The target is a bacterial Roadblock/LC7 domain-containing protein: MSTAVSPDGARSAVEKLRDICADLRSCAIVGADGEVLAMSSENGWGAPVEQLWRAADEAGGGEVLQVHVATGGGELFAARSHEGGATAVATTNRFALASLMFCDLRAVLRDLELVAGPAPEGGDR

The starting nanobody, numbered sequentially along its chain: QVQLQESGGGLVQAGGSLRLSCAASGSDDEHFIMGWYRQAPGKQREFVAISLVTIISYAGSVKGRFTISRDNAKNTVYLQMNSLEPEDTAVYYCNVFDDIGVYWGQGTQVTVSA

Structure prediction before any mutation:
């Protein structure tokens, strides 16, 4: 189930992340159904993000709300709210502070939820 | 710029096996996520398998028959497909998710005859 996030709200979220995250390389806002609502660079974020949550939920045995992956090439952070809300996802240089990154991602998700109307029904979260 | 090249597709009889390979070039040695998707004629692209560092997940329809693996030194992901069925016929795409973005290969055809 997706929230009713506006495309303008999603674009504002991407721009805010670019302004406040010093280590940011790329970011996107993805709807619960895999639709990319805004992104900092051209790509196909939707399907990979959807499957990232599927894999995380399987490994965690329940609804996972954030994922952090660190590699030699950089770091990936993904966050979503309960009830199948949108995902905020970002990639960064190595050694970004995870708590600060998730704080920023959750802040933009919260802003998106405040300006979005209730999801068209039928849903949880 | 990441470039992806799939190989290993072809025609195989039902019950047979194929091994797909996807080599990534033009990027760092490590990728966050590597995976396989497929698209049959007239259908939407669907998920097959994903490797997220140490976490591996499969679509229900291929679990137990397909195995994803990766060789990070070669920046290559593999899909071992066993016990193939006609319903597995599709173009198979590899997918890489790294610090710059998400990349897709051009696809390799797999055809499973009855």
């Amino acid at each position: 189930m997706s929230t009713a996030v506006s495309p303008d709200g999603a674009r504002s979220a991407v721009e805010k992340l670019r302004d406040i995250c010093a280590d940011l390389r790329s970011c996107a806002i993805v709807g619960a159904d895999g639709e990319v609502l805004a992104m900092s660079s051209e790509n196909g974020w939707g399907a990979p993000v959807e499957q990232l949550w599927r894999a995380a939920d399987e490994a965690g045995g329940g609804e996972v709300l954030q994922v952090h992956v660190a590699t030699g090439g950089g770091e990936l952070f993904a966050a979503r709210s309960h009830e199948g809300g949108a995902t905020a996802v970002a990639t960064t240089n190595r050694f970004a502070l995870a708590s600060l990154m998730f704080c920023d991602l959750r802040a933009v998700l919260r802003d998106l939820e405040l300006v979005a109307g209730p999801a068209p029904e039928g849903g949880d979260r | 710029q990441v470039q992806l090249q799939e190989s290993g597709g072809g025609l195989v009889q039902a019950g047979g096996s194929l091994r797909l390979s996807c080599a990534a070039s033009g990027s760092d040695d490590e990728h966050f996520i590597m995976g396989w998707y497929r698209q049959a004629p007239g259908k939407q692209r669907e998920f097959v398998a994903i490797s997220l560092v140490t976490i591996i997940s499969y679509a229900g329809s291929v679990k137990g028959r397909f195995t994803i693996s990766r060789d990070n030194a070669k920046n290559t992901v593999y899909l071992q497909m066993n016990s193939l069925e006609p319903e597995d016929t599709a173009v198979y795409y590899c997918n890489v998710f790294d610090d710059i973005g998400v990349y897709w290969g051009q696809g390799t055809q797999v055809t499973v005859s009855a």

All structures and effects on binding described here were computed rather than measured.

## Variant 1: positions 32, 50 and 99

With F32->N + I50->L + D99->S in the binder, the complex was predicted to be about as stable as before. Binder F32 had lain against target T71, G74, E75, L76 and T91, whereas N32 found no lasting partner. Binder L50 kept the contact with target Q51, and S99 replaced the salt bridge to target R25 with hydrogen bonding.

Elsewhere, binder L52 left target V69, while binder F97, V102 and W104 gained contacts with target V49, W45 and P48, respectively. Those gains may have offset the loss of the ring. The edits were not kept.

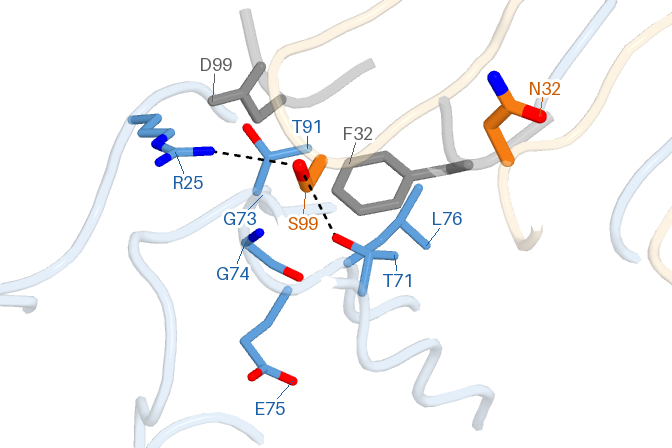
Binder edits D99->S and F32->N near target R25, T71, L76 and T91, with old side chains in gray, new ones in orange and target residues in blue. Only one of the repeated predictions is pictured each time, with dashes for its possible hydrogen bonds; the discussion ignores those that don't recur across predictions.

## Variant 2: positions 32, 99 and 102

Applied to the starting binder, F32->L + D99->E + V102->I was predicted to be severely detrimental to binding. Originally, binder F32 had covered the patch around target T71 and L76, D99 had paired with target R25, and V102 had rested on target G44 and P48. Each edit looked conservative, but together they left no reliable binding arrangement, so there were no new contacts to show which did the damage. The variant was dropped.

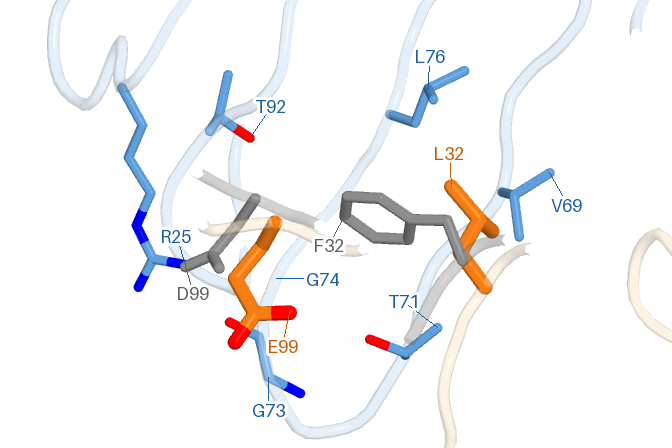
Binder edits F32->L and D99->E, shown with target R25, V69, T71 and L76.

## Variant 3: position 55

According to the structural model, I55->V left binding essentially unaffected. In the binder's CDR2, valine sat against target helix residues A55 and A59 just as isoleucine had. The extra methyl group apparently added little against these small side chains, and I55 stayed.

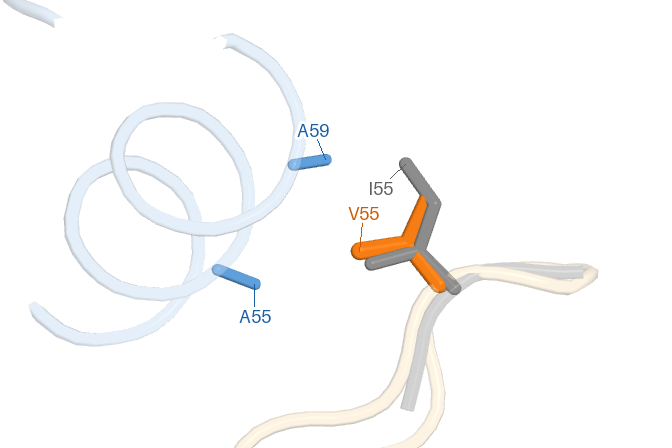
Binder edit I55->V beside target A55 and A59.

## Variant 4: position 99

Next came D99->Y, which neither raised nor lowered predicted affinity appreciably. In CDR3, aspartate had made a salt bridge with target R25 and backbone hydrogen bonds to target S26 and T91. Tyrosine kept the T91 bond and lay against target R25, G73 and G74, while binder F32 lost touch with target T91 and binder L52 with target V69. Packing seemed able to stand in for charge here, but without a net gain the edit was not adopted.

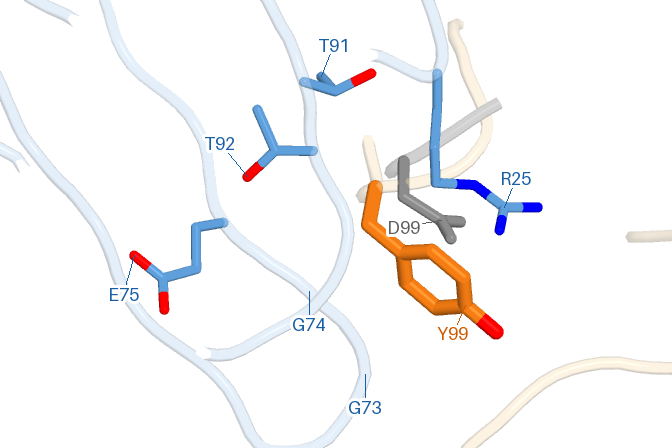
Binder edit D99->Y among target R25, G73, G74 and T91.

## Variant 5: position 28

For D28->I, the model expected binding to hold. Neither side chain at this CDR1 position engaged the target steadily, which probably explains why exchanging a charge for a hydrophobic group mattered so little. Binder V53 picked up a contact with target V69, but the starting sequence remained the best design so far.

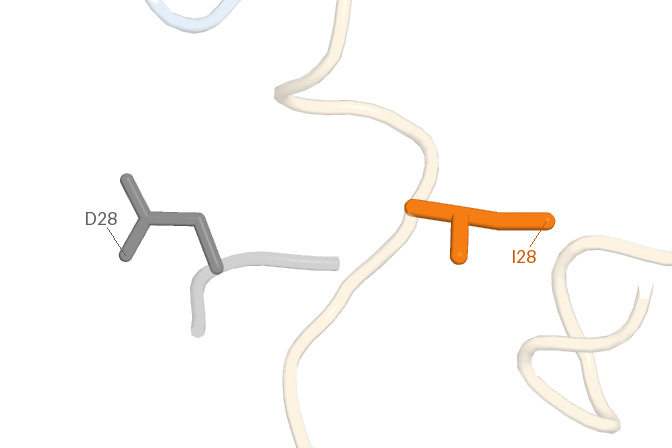
Binder edit D28->I, with the old binder superimposed on the new pose and no target residue near enough to draw.

## Variant 6: positions 30, 32 and 57

The modelled grip of the E30->K + F32->L + S57->Y variant was looser than before. Binder E30 had only brushed target T71, G72 and G73, next to the F32 patch, while binder S57 had sat against target A55 and hydrogen-bonded to target E58.

The variant could not be placed on the target with confidence and was discarded. F32->L had now appeared in two weakened designs, which made it a suspect, although the charge reversal at 30 or the bulk at 57 could also have been responsible.

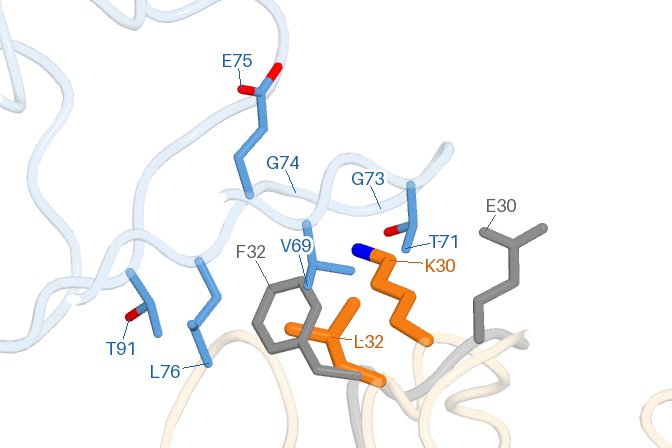
Binder edits F32->L and E30->K, shown with target V69, T71, G73 and L76.

## Variant 7: positions 33, 58 and 99

Once the binder acquired I33->F + Y58->T + D99->V, the computed stability of the complex was about the same. Binder residue 33 switched from target L52 to target P48, with which binder F97 lost contact. Binder T58 gave up tyrosine's faint touch on target R54.

Binder V99 leaned on target R25 and T91 and preserved the backbone hydrogen bonds to target S26 and T91, again suggesting that the charge at 99 was dispensable. None of these edits was carried forward.

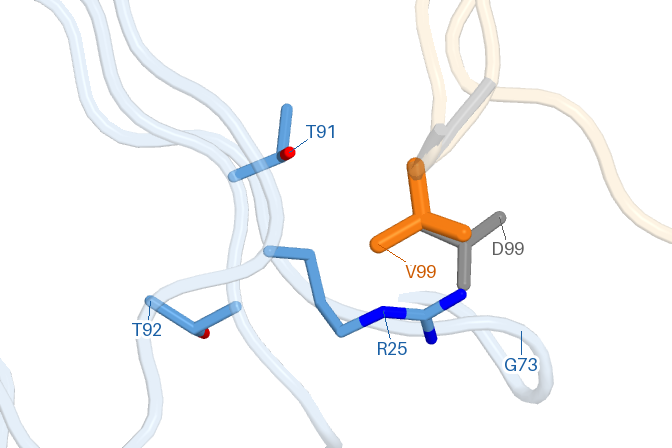
Binder edit D99->V beside target R25, G73, T91 and T92.

## Variant 8: positions 58, 59 and 99

Introducing Y58->W + A59->W + D99->S was predicted to harm binding greatly. Binder Y58 and A59 had merely grazed target R54, and D99 had paired with target R25. No trustworthy pose emerged afterwards. Since serine at 99 had been tolerated in variant 1, the adjacent bulky tryptophans were the likelier cause, though neither was tested alone. The variant was set aside.

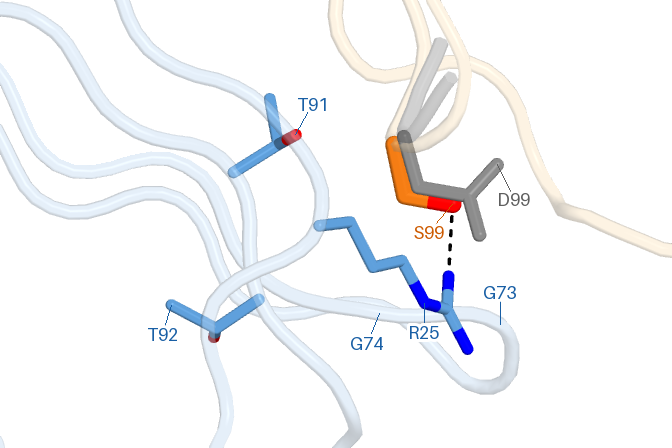
Binder edit D99->S, shown with target R25, G73, G74 and T91.

## Variant 9: position 58

In the structural model, Y58->Q decreased binding. The resulting pose was uncertain, and the marginal contact between binder Y58 and target R54 does not explain the loss. Threonine had been tolerated here alongside other edits, so an aromatic ring did not appear essential. Glutamine may have suited the local CDR2 conformation less well. Y58 was retained.

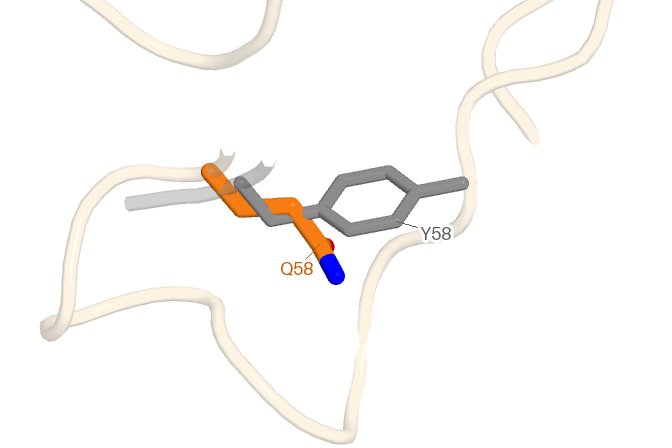
Binder edit Y58->Q, with no target residue close enough to be shown.

## Variant 10: position 30

With E30->S, predicted affinity stayed level with that of the best design so far. Glutamate had skimmed target T71, G72 and G73, and the shorter serine settled against G73. This small adjustment beside a target loop seemed to be worth little, and it was not kept.

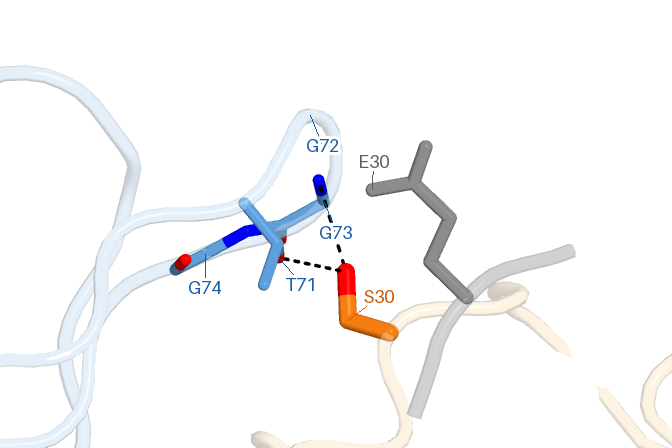
Binder edit E30->S next to target T71, G72, G73 and G74.

## Variant 11: position 97

For F97->L, the model expected binding to rise. In CDR3, phenylalanine had contacted target W45, P48 and L76. Leucine held on to W45 and P48 but no longer reached L76, while binder V102 gained a contact with target W45. A smaller, still hydrophobic side chain may have let the loop sit more comfortably against this target helix. The variant became the best design so far.

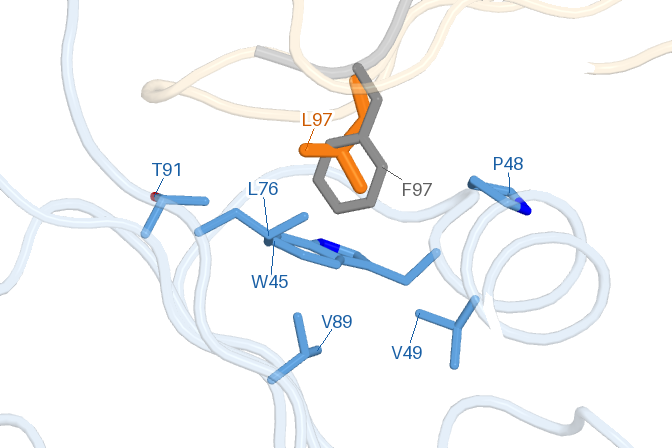
Binder edit F97->L among target W45, P48, V49 and L76.

## Variant 12: position 99

Built on the L97 design, the D99->P variant had a tighter predicted grip. Proline gave up the salt bridge with target R25 but still rested against that residue. The backbone hydrogen bond to target T91 persisted, and the one to target S26, absent in the preceding design, returned.

Proline restricts the backbone, so it may have held CDR3 in a shape suited to those bonds. That would also fit the lack of a gain from other uncharged residues here, although they were tried in different backgrounds. P99 was carried forward.

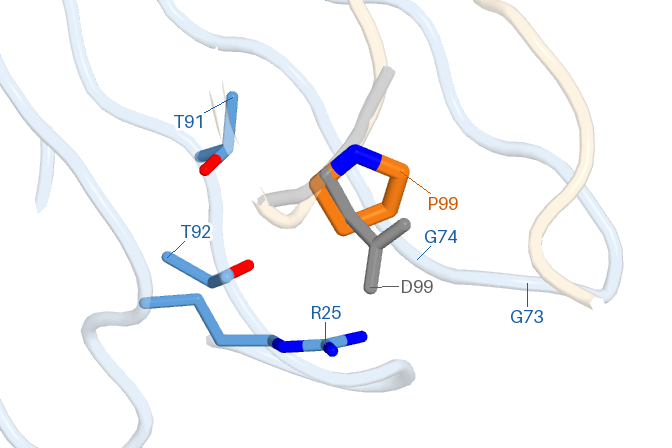
Binder edit D99->P beside target R25, G73, G74 and T91.

## Variant 13: positions 29, 33 and 100

With D29->S + I33->L + I100->D added, the complex was predicted to be more stable. In the best design so far, binder D29 had formed a salt bridge with target R25. S29 let go, and binder D100 took over the pairing from a position where isoleucine had only skirted target R25, S26 and S41.

Binder L33 kept the contact with target L52 and extended to target P48, while binder L97 reached target L76. A better-placed charge, fuller hydrophobic packing or both could account for the gain. All three edits were kept.

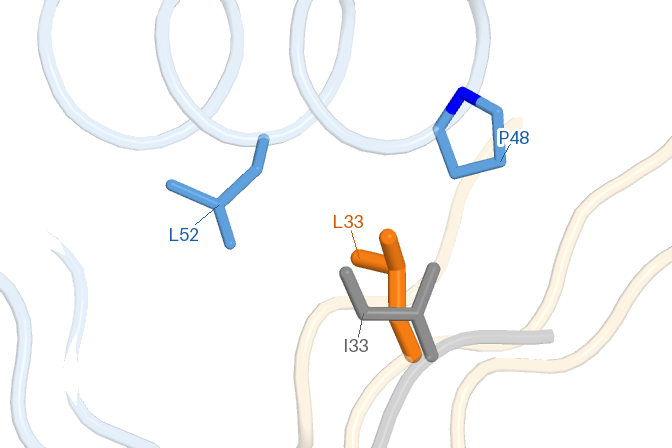
Binder edit I33->L against target P48 and L52.

## Variant 14: positions 32, 34 and 99

Applied to this new design, F32->N + M34->A + P99->V was predicted to be strongly detrimental to binding. Binder N32 retained target V69, T71 and L76 and hydrogen-bonded to T71, but lost the ring's contacts with target G74, E75 and T91. Binder V99 kept the backbone bonds and the contact with target R25 but left target G73. Binder L33 and N95 both came away from target P48, and new backbone hydrogen bonds from binder D100 and V102 to target N43 and G44 evidently did not compensate.

Binder residue 34 had no steady target contact in either form, though shrinking it might have disturbed the nanobody's core. Because N32 had been tolerated in variant 1, it could not simply take the blame. The edits were rejected.

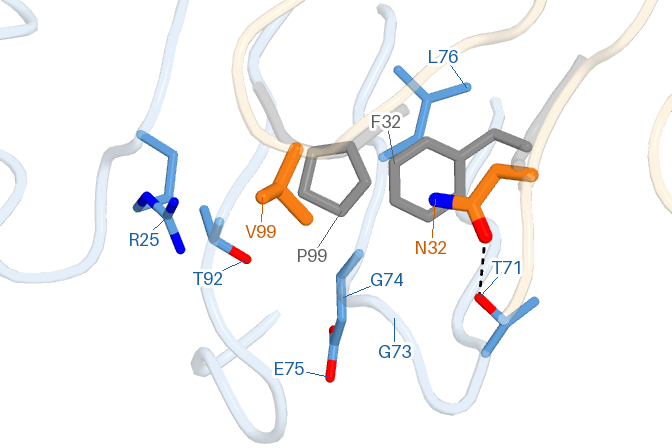
Binder edits F32->N and P99->V near target R25, T71, G74 and L76.

## Variant 15: positions 30, 31 and 98

According to the model, E30->D + H31->P + D98->N left binding about where it was. Binder E30 had by now been resting on target T71, whereas the shorter D30 only grazed target T71 and G72. Binder P31 gained a faint touch on target T71, and residue 98 remained at the edge of target T91. These contacts were probably too peripheral to matter, and the edits were not retained.

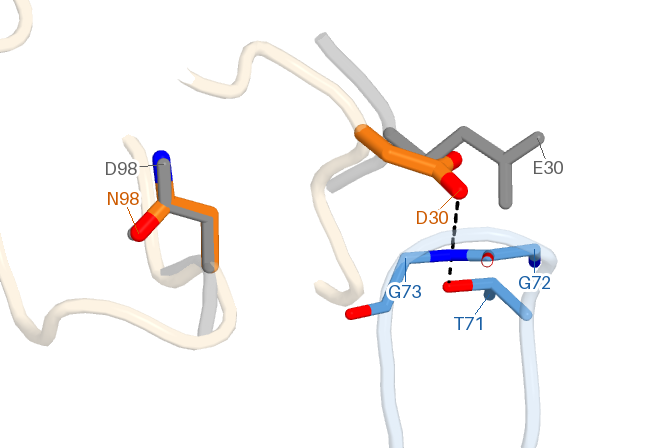
Binder edits E30->D and D98->N, shown with target T71, G72 and G73.

## Variant 16: positions 29, 52 and 99

With S29->T + L52->V + P99->V, computed affinity was neither clearly raised nor lowered. Binder residue 29 still had no steady partner, and binder V52 met target L52 as leucine had, though binder V53 lost target V69. Binder V99 exchanged target G73 for T92 while keeping its contact with target R25 and its backbone bonds to target S26 and T91.

Proline was therefore not indispensable in this combination, and P99->V alone was unlikely to explain variant 14. The best design so far was unchanged.

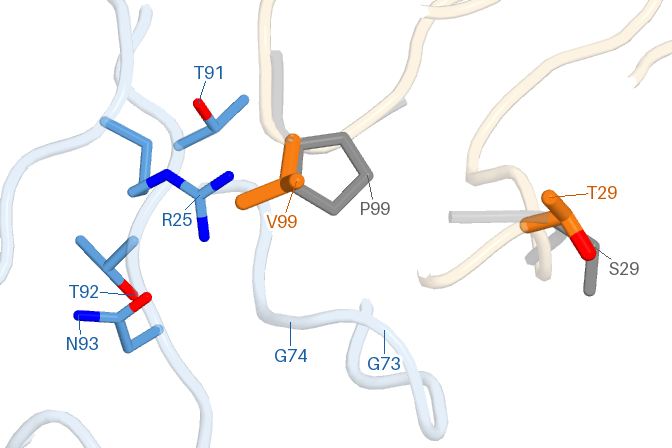
Binder edits P99->V and S29->T, shown with target R25, G73, T91 and T92.

## The resulting design and the target's preferences

The best design overall was variant 13, carrying D29->S + I33->L + F97->L + D99->P + I100->D. It was predicted to bind far better than the starting nanobody, with a confidently modelled interface.

Its sequence: QVQLQESGGGLVQAGGSLRLSCAASGSDSEHFLMGWYRQAPGKQREFVAISLVTIISYAGSVKGRFTISRDNAKNTVYLQMNSLEPEDTAVYYCNVLDPDGVYWGQGTQVTVSA

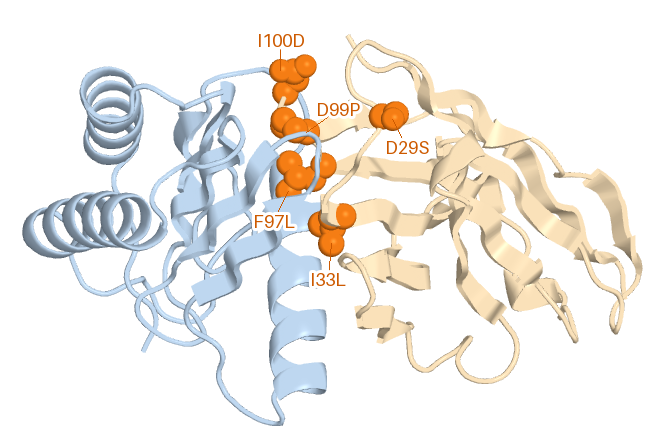
The whole final complex, with the target in pale blue, the binder in pale orange and side chains that differ from the start as orange spheres.

The predictions favored hydrophobic side chains of moderate size over target W45, P48, L52 and L76, supplied by binder L33, L97 and V102. Leucine in place of phenylalanine at 97 was the clearest lesson there. Next to this surface, binder F32 spread across target V69, T71, G74, E75, L76 and T91. Phenylalanine looked the safest choice at 32, although that position was never edited alone.

Around target R25, the predictions favored a residue at binder 99 that preserved backbone hydrogen bonding to target S26 and T91. Proline gave a gain on its own, and valine was tolerated in some combinations. The best design still offered R25 an acidic partner, from binder position 100.

Along the target helix, binder Y37, F47 and I50 met target Q51, either isoleucine or valine at binder 55 covered target A55 and A59, and the small, polar binder S57 hydrogen-bonded to target E58. Edits at binder 28, 30, 31 and 98 offered no predicted gain. The predictions argued against Y58->Q and, less specifically, against the combinations containing leucine at 32, tryptophans at 58 and 59, or asparagine at 32 with alanine at 34.